# Mutating a nanobody against a Streptomyces RES family NAD+ phosphorylase

The target is a RES family NAD+ phosphorylase from Streptomyces.

Target sequence: MTSNLPPRDPYELMDFPSVTWEDPQVAFRIHLADNEAAYFGDRGIYRFDAPHWLTGRQRYGTCYLAQSPVGAFLETLGEIRPLAAHLVNERVISELVPSEPFKIADLTDESVVGRYGIFGDLSAGDDYALTQEWGAALQQAGFQGVQYRASHHPQLNETSIALFGPAGVNRDLLKYLKDDGEPEPIYRSLLEEVRDRFDVEVIPAVAW

Starting nanobody, numbered sequentially along the chain: EVQLVESGGGLVQAGGSLRLSCVASGIILYDNINAWYRQPPGNERDWVATIKSDSTNYADSVKGRFTVSRDNAKNTLYLQMNSLEPEDTATYYCWDDIYEIWGQGTLVTVSS

The predicted pose of the binder on its target:
């Protein structure tokens, strides 16, 4: 029943713990093959999307990145049952680094517990209204993104980044790890790993 | 072929009710994030409601009046709209996050 509080005034958050995300620290994104990897969505439906009241030129987009390929897979497809093969085949994985250093508010820093009105893992649960308000306040405080725990898969013990930027495609903010890199099909070894460690099995045909 | 098809729109007097449906074909809606948006005439598309599993969220302007639900056996997303106001006049769209697709929309007109 412990509930985290709404964010304080952004001026009170300027000392919020942070990390710098910079090249060559790689992050992973799984996305539809026809979509750009550096897409910053603003639909207001994901955990750290801009809240719906933030409109106009100030409304930012959010790009979600995982610490590992397994993390990217679990966050994108890991809860879908049954997981049909075409969902996997329509997607690619991109290995990305930031084009410039980004200051990322660190929600996983243990020192935030008991501070700022945060009493537990802010990113836990499915009520995204609170996390969207926190993302907006941190963005207004000068942070270019948030780092959070991938809480739906605790045995993974990894973090993810929600990076803020202009809504839409921003190829100038993220680049491929390799100079001439491009998205790749989801690795067979990744499919084997998620099956073996997380009981996520891809089904060749969906029977209903 | 992957499609979302909205239906149930129409002309209704203020205070009335409508139930919109969004039938998915070629995809399975189970445990996806689905959403309803609306586009008032001459304006941008606005978020209305989101459903993930059994968790729902609503825009402030529709809370208490609109209910989103999903019937996985029928592969259909619903939006129950009660106490309709002229400001609810819009084309209503459903959306699926896994396929990142929109339906074609269904027009709701609320007259005073």
């Amino acid at each position: 029943m412990t509930s985290n509080l709404p964010p304080r005034d952004p001026y009170e958050l300027m000392d919020f713990p942070s990390v710098t995300w910079e090249d060559p620290q790689v992050a992973f994104r799984i996305h539809l093959a026809d979509n750009e990897a550096a897409y910053f969505g603003d639909r207001g439906i994901y955990r750290f999307d801009a809240p719906h009241w933030l409109t106009g030129r100030q409304r930012y987009g959010t790009c979600y990145l995982a610490q590992s390929p397994v993390g990217a897979f679990l966050e994108t497809l890991g809860e879908i049952r049954p997981l049909a093969a075409h969902l996997v085949n329509e997607r690619v994985i991109s290995e990305l680094v930031p084009s410039e250093p980004f200051k990322i508010a660190d929600l996983t820093d243990e020192s935030v517990v008991g501070r700022y009105g945060i009493f537990g893992d802010l990113s836990a649960g499915d009520d995204y209204a609170l996390t969207q308000e926190w993302g907006a306040a941190l963005q207004q405080a000068g942070f270019q993104g948030v780092q959070y725990r991938a809480s739906h898969h605790p045995q993974l013990n990894e973090t993810s980044i929600a990076l803020f930027g202009p809504a839409g495609v921003n190829r100038d903010l993220l680049k491929y790890l390799k100079d001439d890199g491009e998205p790749e099909p989801i690795y067979r070894s990744l499919l084997e790993e998620v099956r073996d460690r997380f009981d996520v099995e891809v089904i060749p045909a969906v029977a209903w | 072929e992957v499609q979302l098809v909205e239906s149930g729109g129409g002309l209704v007097q203020a205070g009335g009710s409508l139930r919109l449906s969004c039938v998915a074909s070629g995809i399975i809606l189970y445990d996806n994030i689905n959403a309803w948006y609306r586009q008032p005439p001459g304006n941008e598309r606005d978020w209305v409601a989101t459903i993930k599993s059994d968790s729902t969220n609503y825009a402030d302007s529709v809370k208490g009046r609109f209910t989103v639900s999903r019937d996985n056996a029928k592969n259909t997303l619903y939006l129950q709209m009660n106490s309709l106001e002229p400001e609810d006049t819009a084309t209503y769209y459903c959306w699926d996050d896994i396929y990142e697709i929109w339906g074609q929309g269904t027009l709701v007109t609320v007259s005073s």

All structures here are predicted, and every binding outcome is computed from them rather than measured.

## Mutant 1

Problem: What do I28F and I98W do to the starting nanobody, the first parent?

Solution: They are predicted to impair binding. In the parent, Ile28 in CDR1 packs on target Trp208, while Ile98 in CDR3 packs on target Ile80 and hydrogen-bonds through its backbone to target Arg91. The mutant cannot be placed reliably. Crowding by a larger ring is plausible, but either mutation could be responsible. The parent stays.

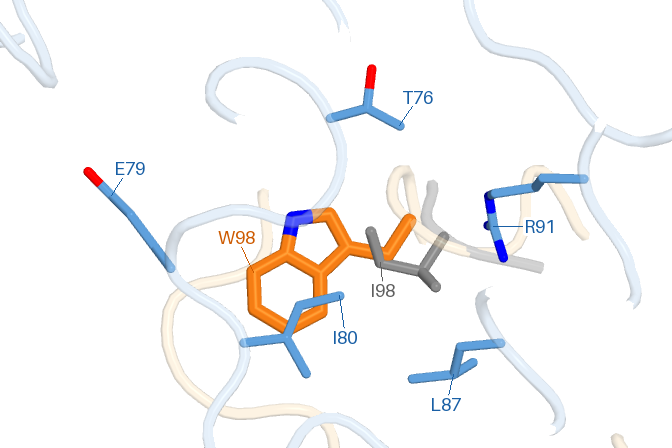
I98W near target Ile80, Leu87 and Arg91, with the old side chain gray, the new one orange and target residues blue. Here and below, any dashes link polar atoms that lie close in one sampled model; the description keeps to bonds found in a majority of the models.

## Mutant 2

Problem: How does the nanobody fare with L29F and W95M?

Solution: It comes out far ahead in the prediction. In CDR3, Trp95 lies against target Arg43 and Ile45, whereas Met95 keeps only Ile45. Neither residue at CDR1 position 29 makes steady contact, although neighboring Tyr30 now reaches target Leu87. Flexible methionine may fit more easily, or phenylalanine may reposition CDR1. This mutant becomes the parent.

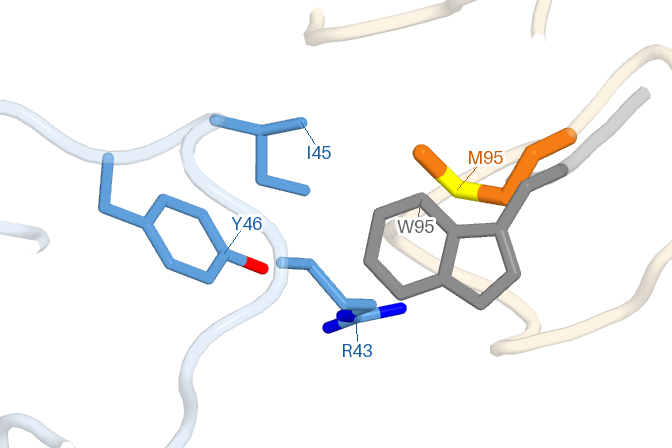
W95M beside target Arg43, Ile45 and Tyr46.

## Mutant 3

Problem: What follows from I33T with E100N?

Solution: The predicted effect is negative. Ile33 in CDR1 covers target Ile45 and Tyr46, but the smaller, polar threonine touches only Ile45. Glu100 in CDR3 packs on target Leu32 and hydrogen-bonds to target Asn35; asparagine trades these for a hydrogen bond to target Arg43. Shortening either side chain could explain the loss. The parent is kept.

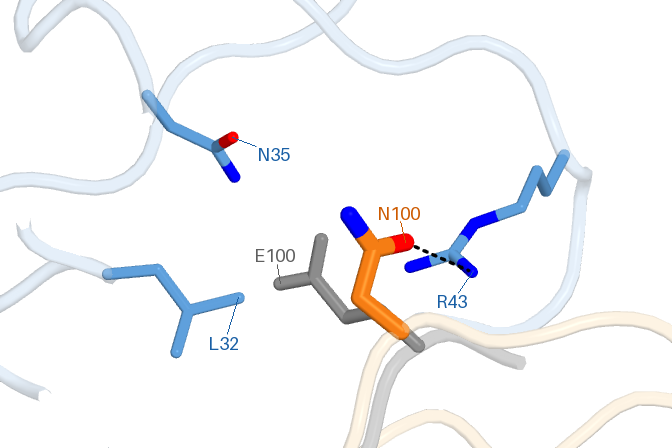
E100N with target Leu32, Asn35 and Arg43.

## Mutant 4

Problem: How do K52R and N57D, both in CDR2, compare with the parent?

Solution: The calculation favors them. Lys52 forms a salt bridge with target Glu79. Arginine instead hydrogen-bonds to the backbone of target Ile45 and rests on target Tyr128, an arrangement that may suit its flat, hydrogen-donating tip. Position 57 only grazes the target before and after, though its new charge could contribute. Both mutations carry forward.

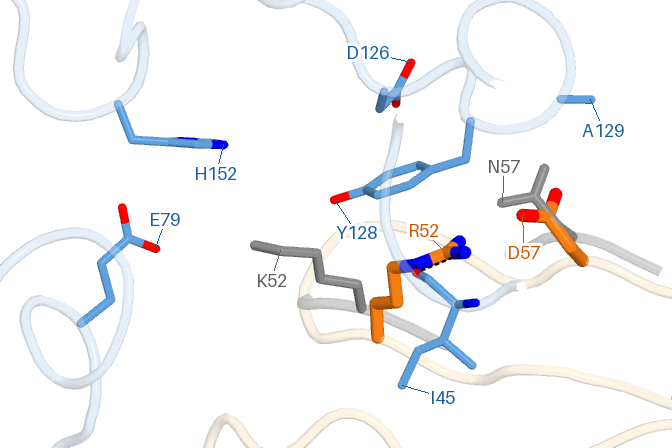
K52R and N57D near target Ile45, Glu79 and Tyr128.

## Mutant 5

Problem: What happens with I28L and I33L in CDR1?

Solution: The result is a predicted loss. Leu28 still meets target Trp208, and Leu33 still meets target Ile45 and Tyr46, so the contacts do not explain it. Isoleucine branches closer to the backbone than leucine, which may matter for fit or loop shape. The parent stands.

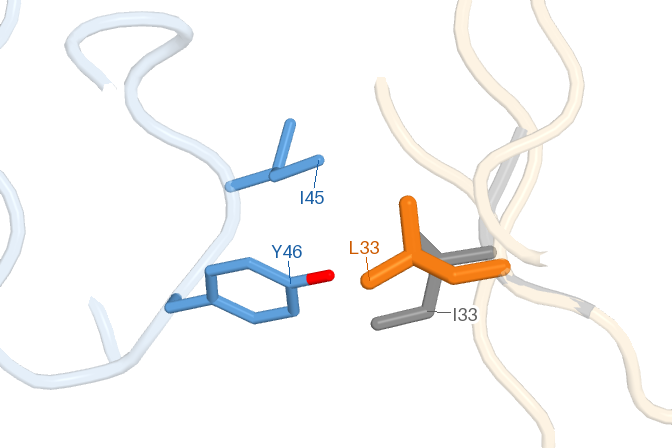
I33L beside target Ile45 and Tyr46.

## Mutant 6

Problem: What is the effect of D96Q and D97W in CDR3?

Solution: The mutant falls far behind in the prediction, with no dependable pose. In the parent, Asp96 brushes target Arg43 and Asp97 hydrogen-bonds to target Tyr46. Removing negative charge near that arginine could be costly, as could the bulk of tryptophan. Neither mutation is retained.

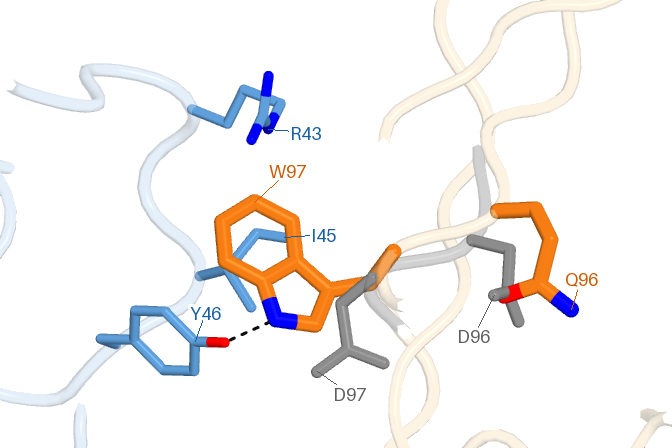
D96Q and D97W near target Arg43, Ile45 and Tyr46.

## Mutant 7

Problem: Where do D31N and I98L leave the design?

Solution: They are predicted to improve binding. Asp31 in CDR1 only skims target residues 79 to 81, whereas Asn31 packs on target Glu79 and hydrogen-bonds to its backbone. A neutral amide can donate that bond and should avoid repulsion from the glutamate. Leu98 preserves the contacts with target Ile80 and Arg91 and adds Leu87. Either mutation may help, and both enter the new parent.

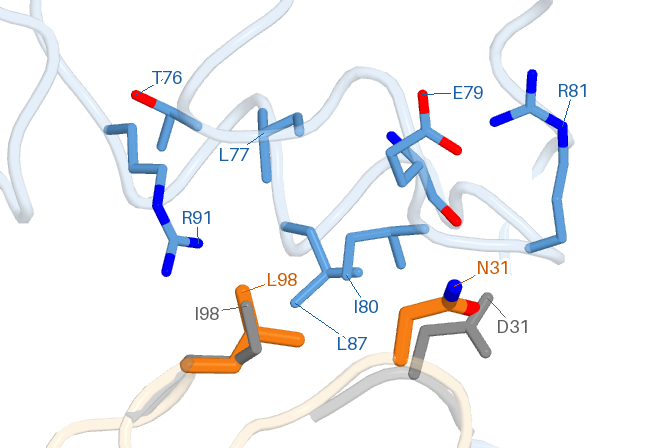
D31N and I98L among target Glu79, Ile80, Leu87 and Arg91.

## Mutant 8

Problem: What comes of Y30E with D54R?

Solution: Predicted binding is essentially unchanged. Tyr30 packs on target Arg81 and Pro82, while glutamate merely brushes Arg81. CDR2 position 54 remains at the fringe, near target Asp126, despite its reversed charge. The tyrosine's packing seems dispensable, unless the two effects cancel. The parent remains.

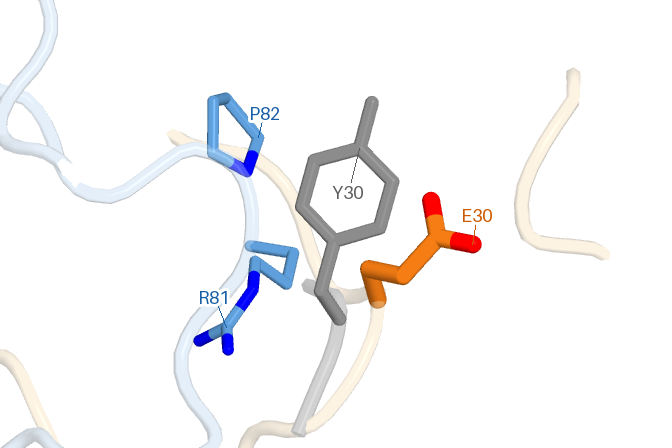
Y30E beside target Arg81 and Pro82.

## Mutant 9

Problem: How does Y30E fare alongside I28F?

Solution: The calculation puts the mutant about level with the parent. Phe28 keeps isoleucine's contact with target Trp208 and extends to target Pro82 and Val206, while Glu30 loosens the packing on target Arg81 and Pro82. The ring fits here, which casts more suspicion on I98W in mutant 1. The parent is unchanged.

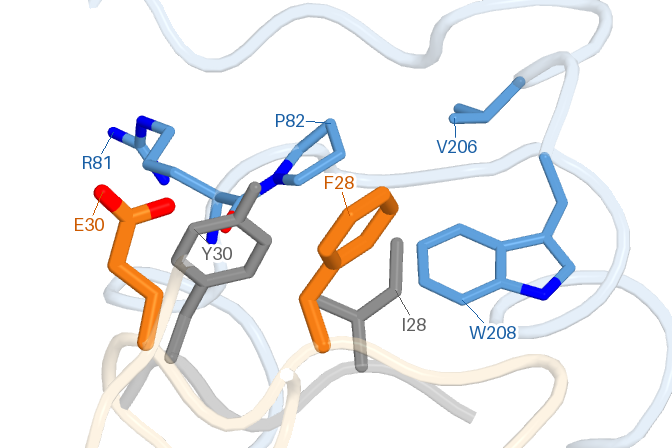
I28F and Y30E with target Arg81, Pro82, Val206 and Trp208.

## Mutant 10

Problem: What do D97E and E100I do in CDR3?

Solution: Their predicted effect is strongly negative. Glu97 retains aspartate's contacts with target Ile45 and Tyr46 and even adds a salt bridge to target Arg43. Ile100 stays on target Leu32 but cannot hydrogen-bond to target Asn35. That bond also disappears in mutant 3, suggesting that it matters, although the longer side chain at 97 might strain the loop. Both mutations are dropped.

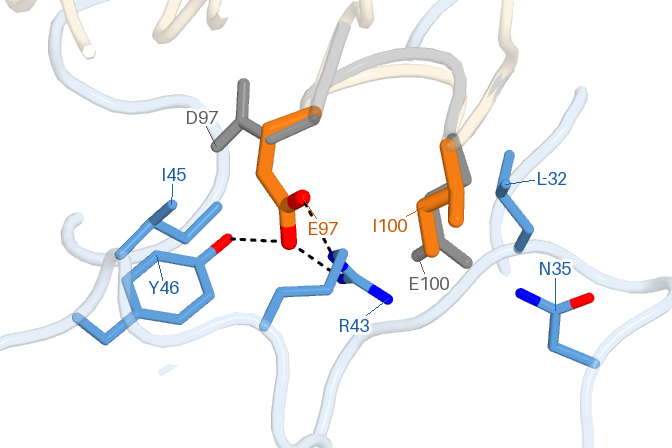
D97E and E100I with target Leu32, Asn35, Arg43, Ile45 and Tyr46.

## Mutant 11

Problem: How does the combination of N31M, D57L and M95I perform?

Solution: It is heavily disfavored by the calculation. Met31 loses asparagine's packing and hydrogen bond at target Glu79, and Leu57 loses a faint contact with target Tyr128. Met95 in this parent packs on target Arg43 and Ile45, but isoleucine scarcely reaches Arg43. The lost hydrogen bond and the shorter reach at 95 are both plausible causes. The parent stays.

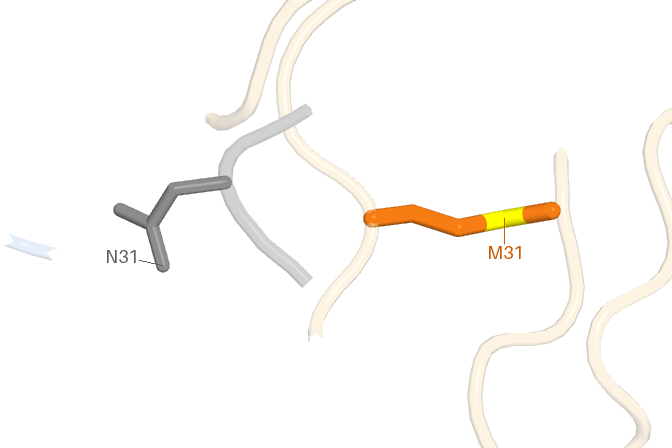
N31M, with the old binder laid onto the new pose and no target residue close enough to be drawn.

## Mutant 12

Problem: What happens when G26Y accompanies I28F and Y30E in CDR1?

Solution: The trio brings a predicted gain. Position 26 makes no steady contact before or after, and position 28 leaves target Trp208. Glu30 gives up target Pro82 but packs on target Arg81 and forms a backbone-to-backbone hydrogen bond with it. Nanobody Ile27 now meets target Pro82, and nanobody Phe29 meets target Ile80 and Arg81.

Only G26Y separates this mutant from mutant 9, so it earns the credit in this background. Replacing flexible glycine probably reshapes the loop. All three mutations pass to the new parent.

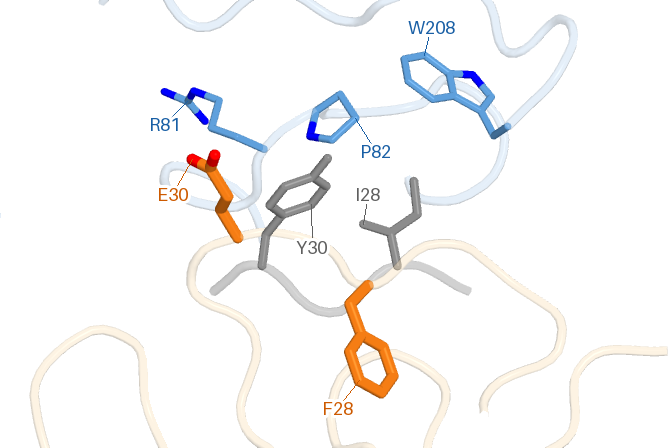
I28F and Y30E near target Arg81, Pro82 and Trp208.

## Mutant 13

Problem: What is the result of N32D and N34H in CDR1?

Solution: This pair comes out ahead in the prediction. Position 32 still only grazes target Ile80, and position 34 still has no steady partner. Elsewhere, nanobody Val2 and Tyr26 now pack on target Trp208, and nanobody Ile27 pairs with its backbone. The effect appears indirect, perhaps through the way CDR1 is supported. This mutant becomes the parent.

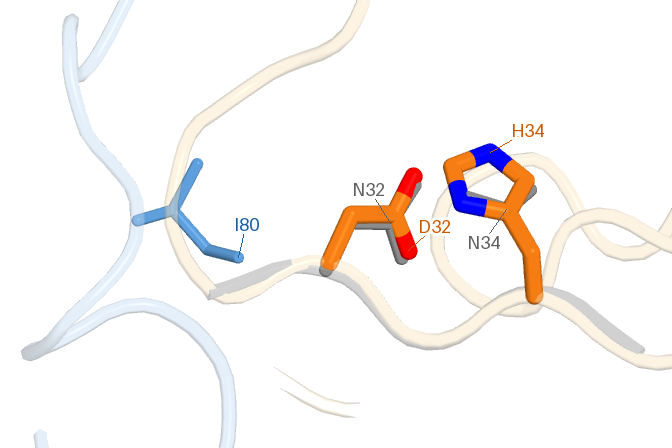
N32D and N34H, with target Ile80.

## Mutant 14

Problem: How do E30K, R52M and D57V affect the design?

Solution: They are predicted to impair binding. Lys30 keeps glutamate's contacts with target Arg81, though it brings like charges together. Met52 stays on target Tyr128 but loses arginine's hydrogen bond to target Ile45, and Val57 no longer brushes Tyr128. Nanobody Ile27 and Met95 also lose target Pro82 and Ile45, respectively. Both charge and hydrogen bonding may contribute. The parent is kept.

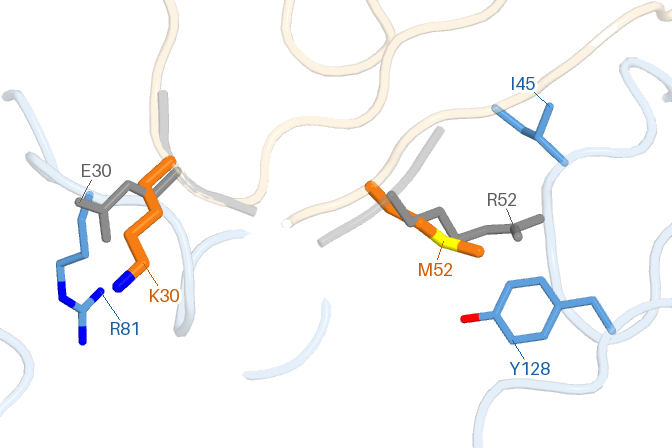
E30K and R52M with target Ile45, Arg81 and Tyr128.

## Mutant 15

Problem: What follows from N31L, S55M and D97R?

Solution: A large predicted loss follows, and no reliable pose emerges. In the parent, Asn31 hydrogen-bonds to target Glu79, while Ser55 in CDR2 skims target Asp126 and Tyr128. Asp97 forms a salt bridge with target Arg43, hydrogen-bonds to Tyr46 and packs on Ile45 and Tyr46. Arginine at 97 would probably repel Arg43, and leucine's side chain cannot replace asparagine's hydrogen bond. None of the mutations is kept.

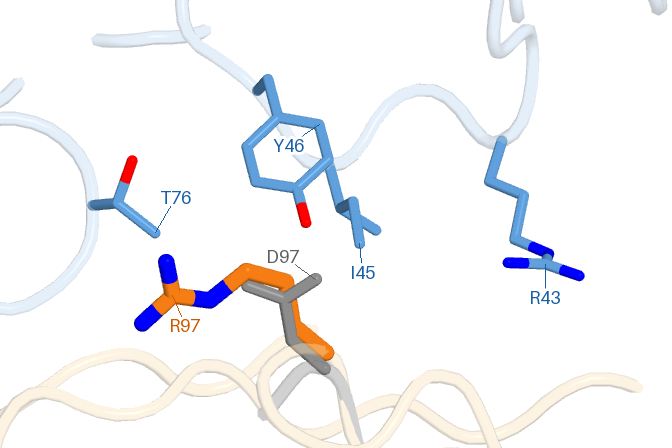
D97R near target Arg43, Ile45 and Tyr46.

## The final design

Mutant 13 is the best overall, with a confidently modelled interface and a large predicted gain over the start. It carries G26Y, I28F, L29F, Y30E, D31N, N32D, N34H, K52R, N57D, W95M and I98L.

Final sequence: EVQLVESGGGLVQAGGSLRLSCVASYIFFENDIHAWYRQPPGNERDWVATIRSDSTDYADSVKGRFTVSRDNAKNTLYLQMNSLEPEDTATYYCMDDLYEIWGQGTLVTVSS

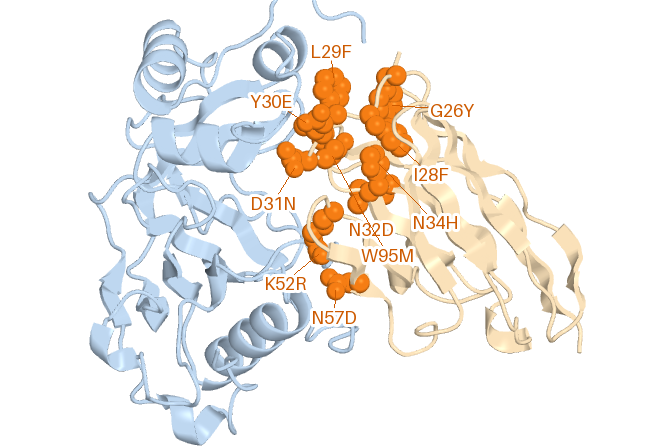
The final complex, with the target pale blue, the nanobody pale orange and side chains that differ from the start as orange spheres.

## What the predictions favor

Around target Arg43, Ile45 and Tyr46, the predictions favor nanobody Asp97 for charge and hydrogen bonding, Ile33 and Met95 for packing, and Arg52 to reach the Ile45 backbone. Nanobody Glu100 supplies a hydrogen bond to target Asn35.

Along target residues 79 to 87, they favor a neutral hydrogen-bond donor, Asn31, and hydrophobic Phe29 and Leu98. Nanobody Glu30 pairs with the target Arg81 backbone, while Tyr26 and Ile27 lie against target Trp208. CDR1 shape appears important, since mutations without steady contacts of their own can bring other residues onto the target.

Nanobody Tyr99 and framework residues Tyr37, Trp47 and Trp102 also contact the target, but alternatives are untested.

The predictions argue against tryptophan at nanobody positions 97 or 98, positive charge at 97, hydrophobic replacements at 31, 52 or 57, isoleucine at 95, and replacing Ile33 or Glu100. These cautions are tentative, because each comes from mutants carrying several mutations.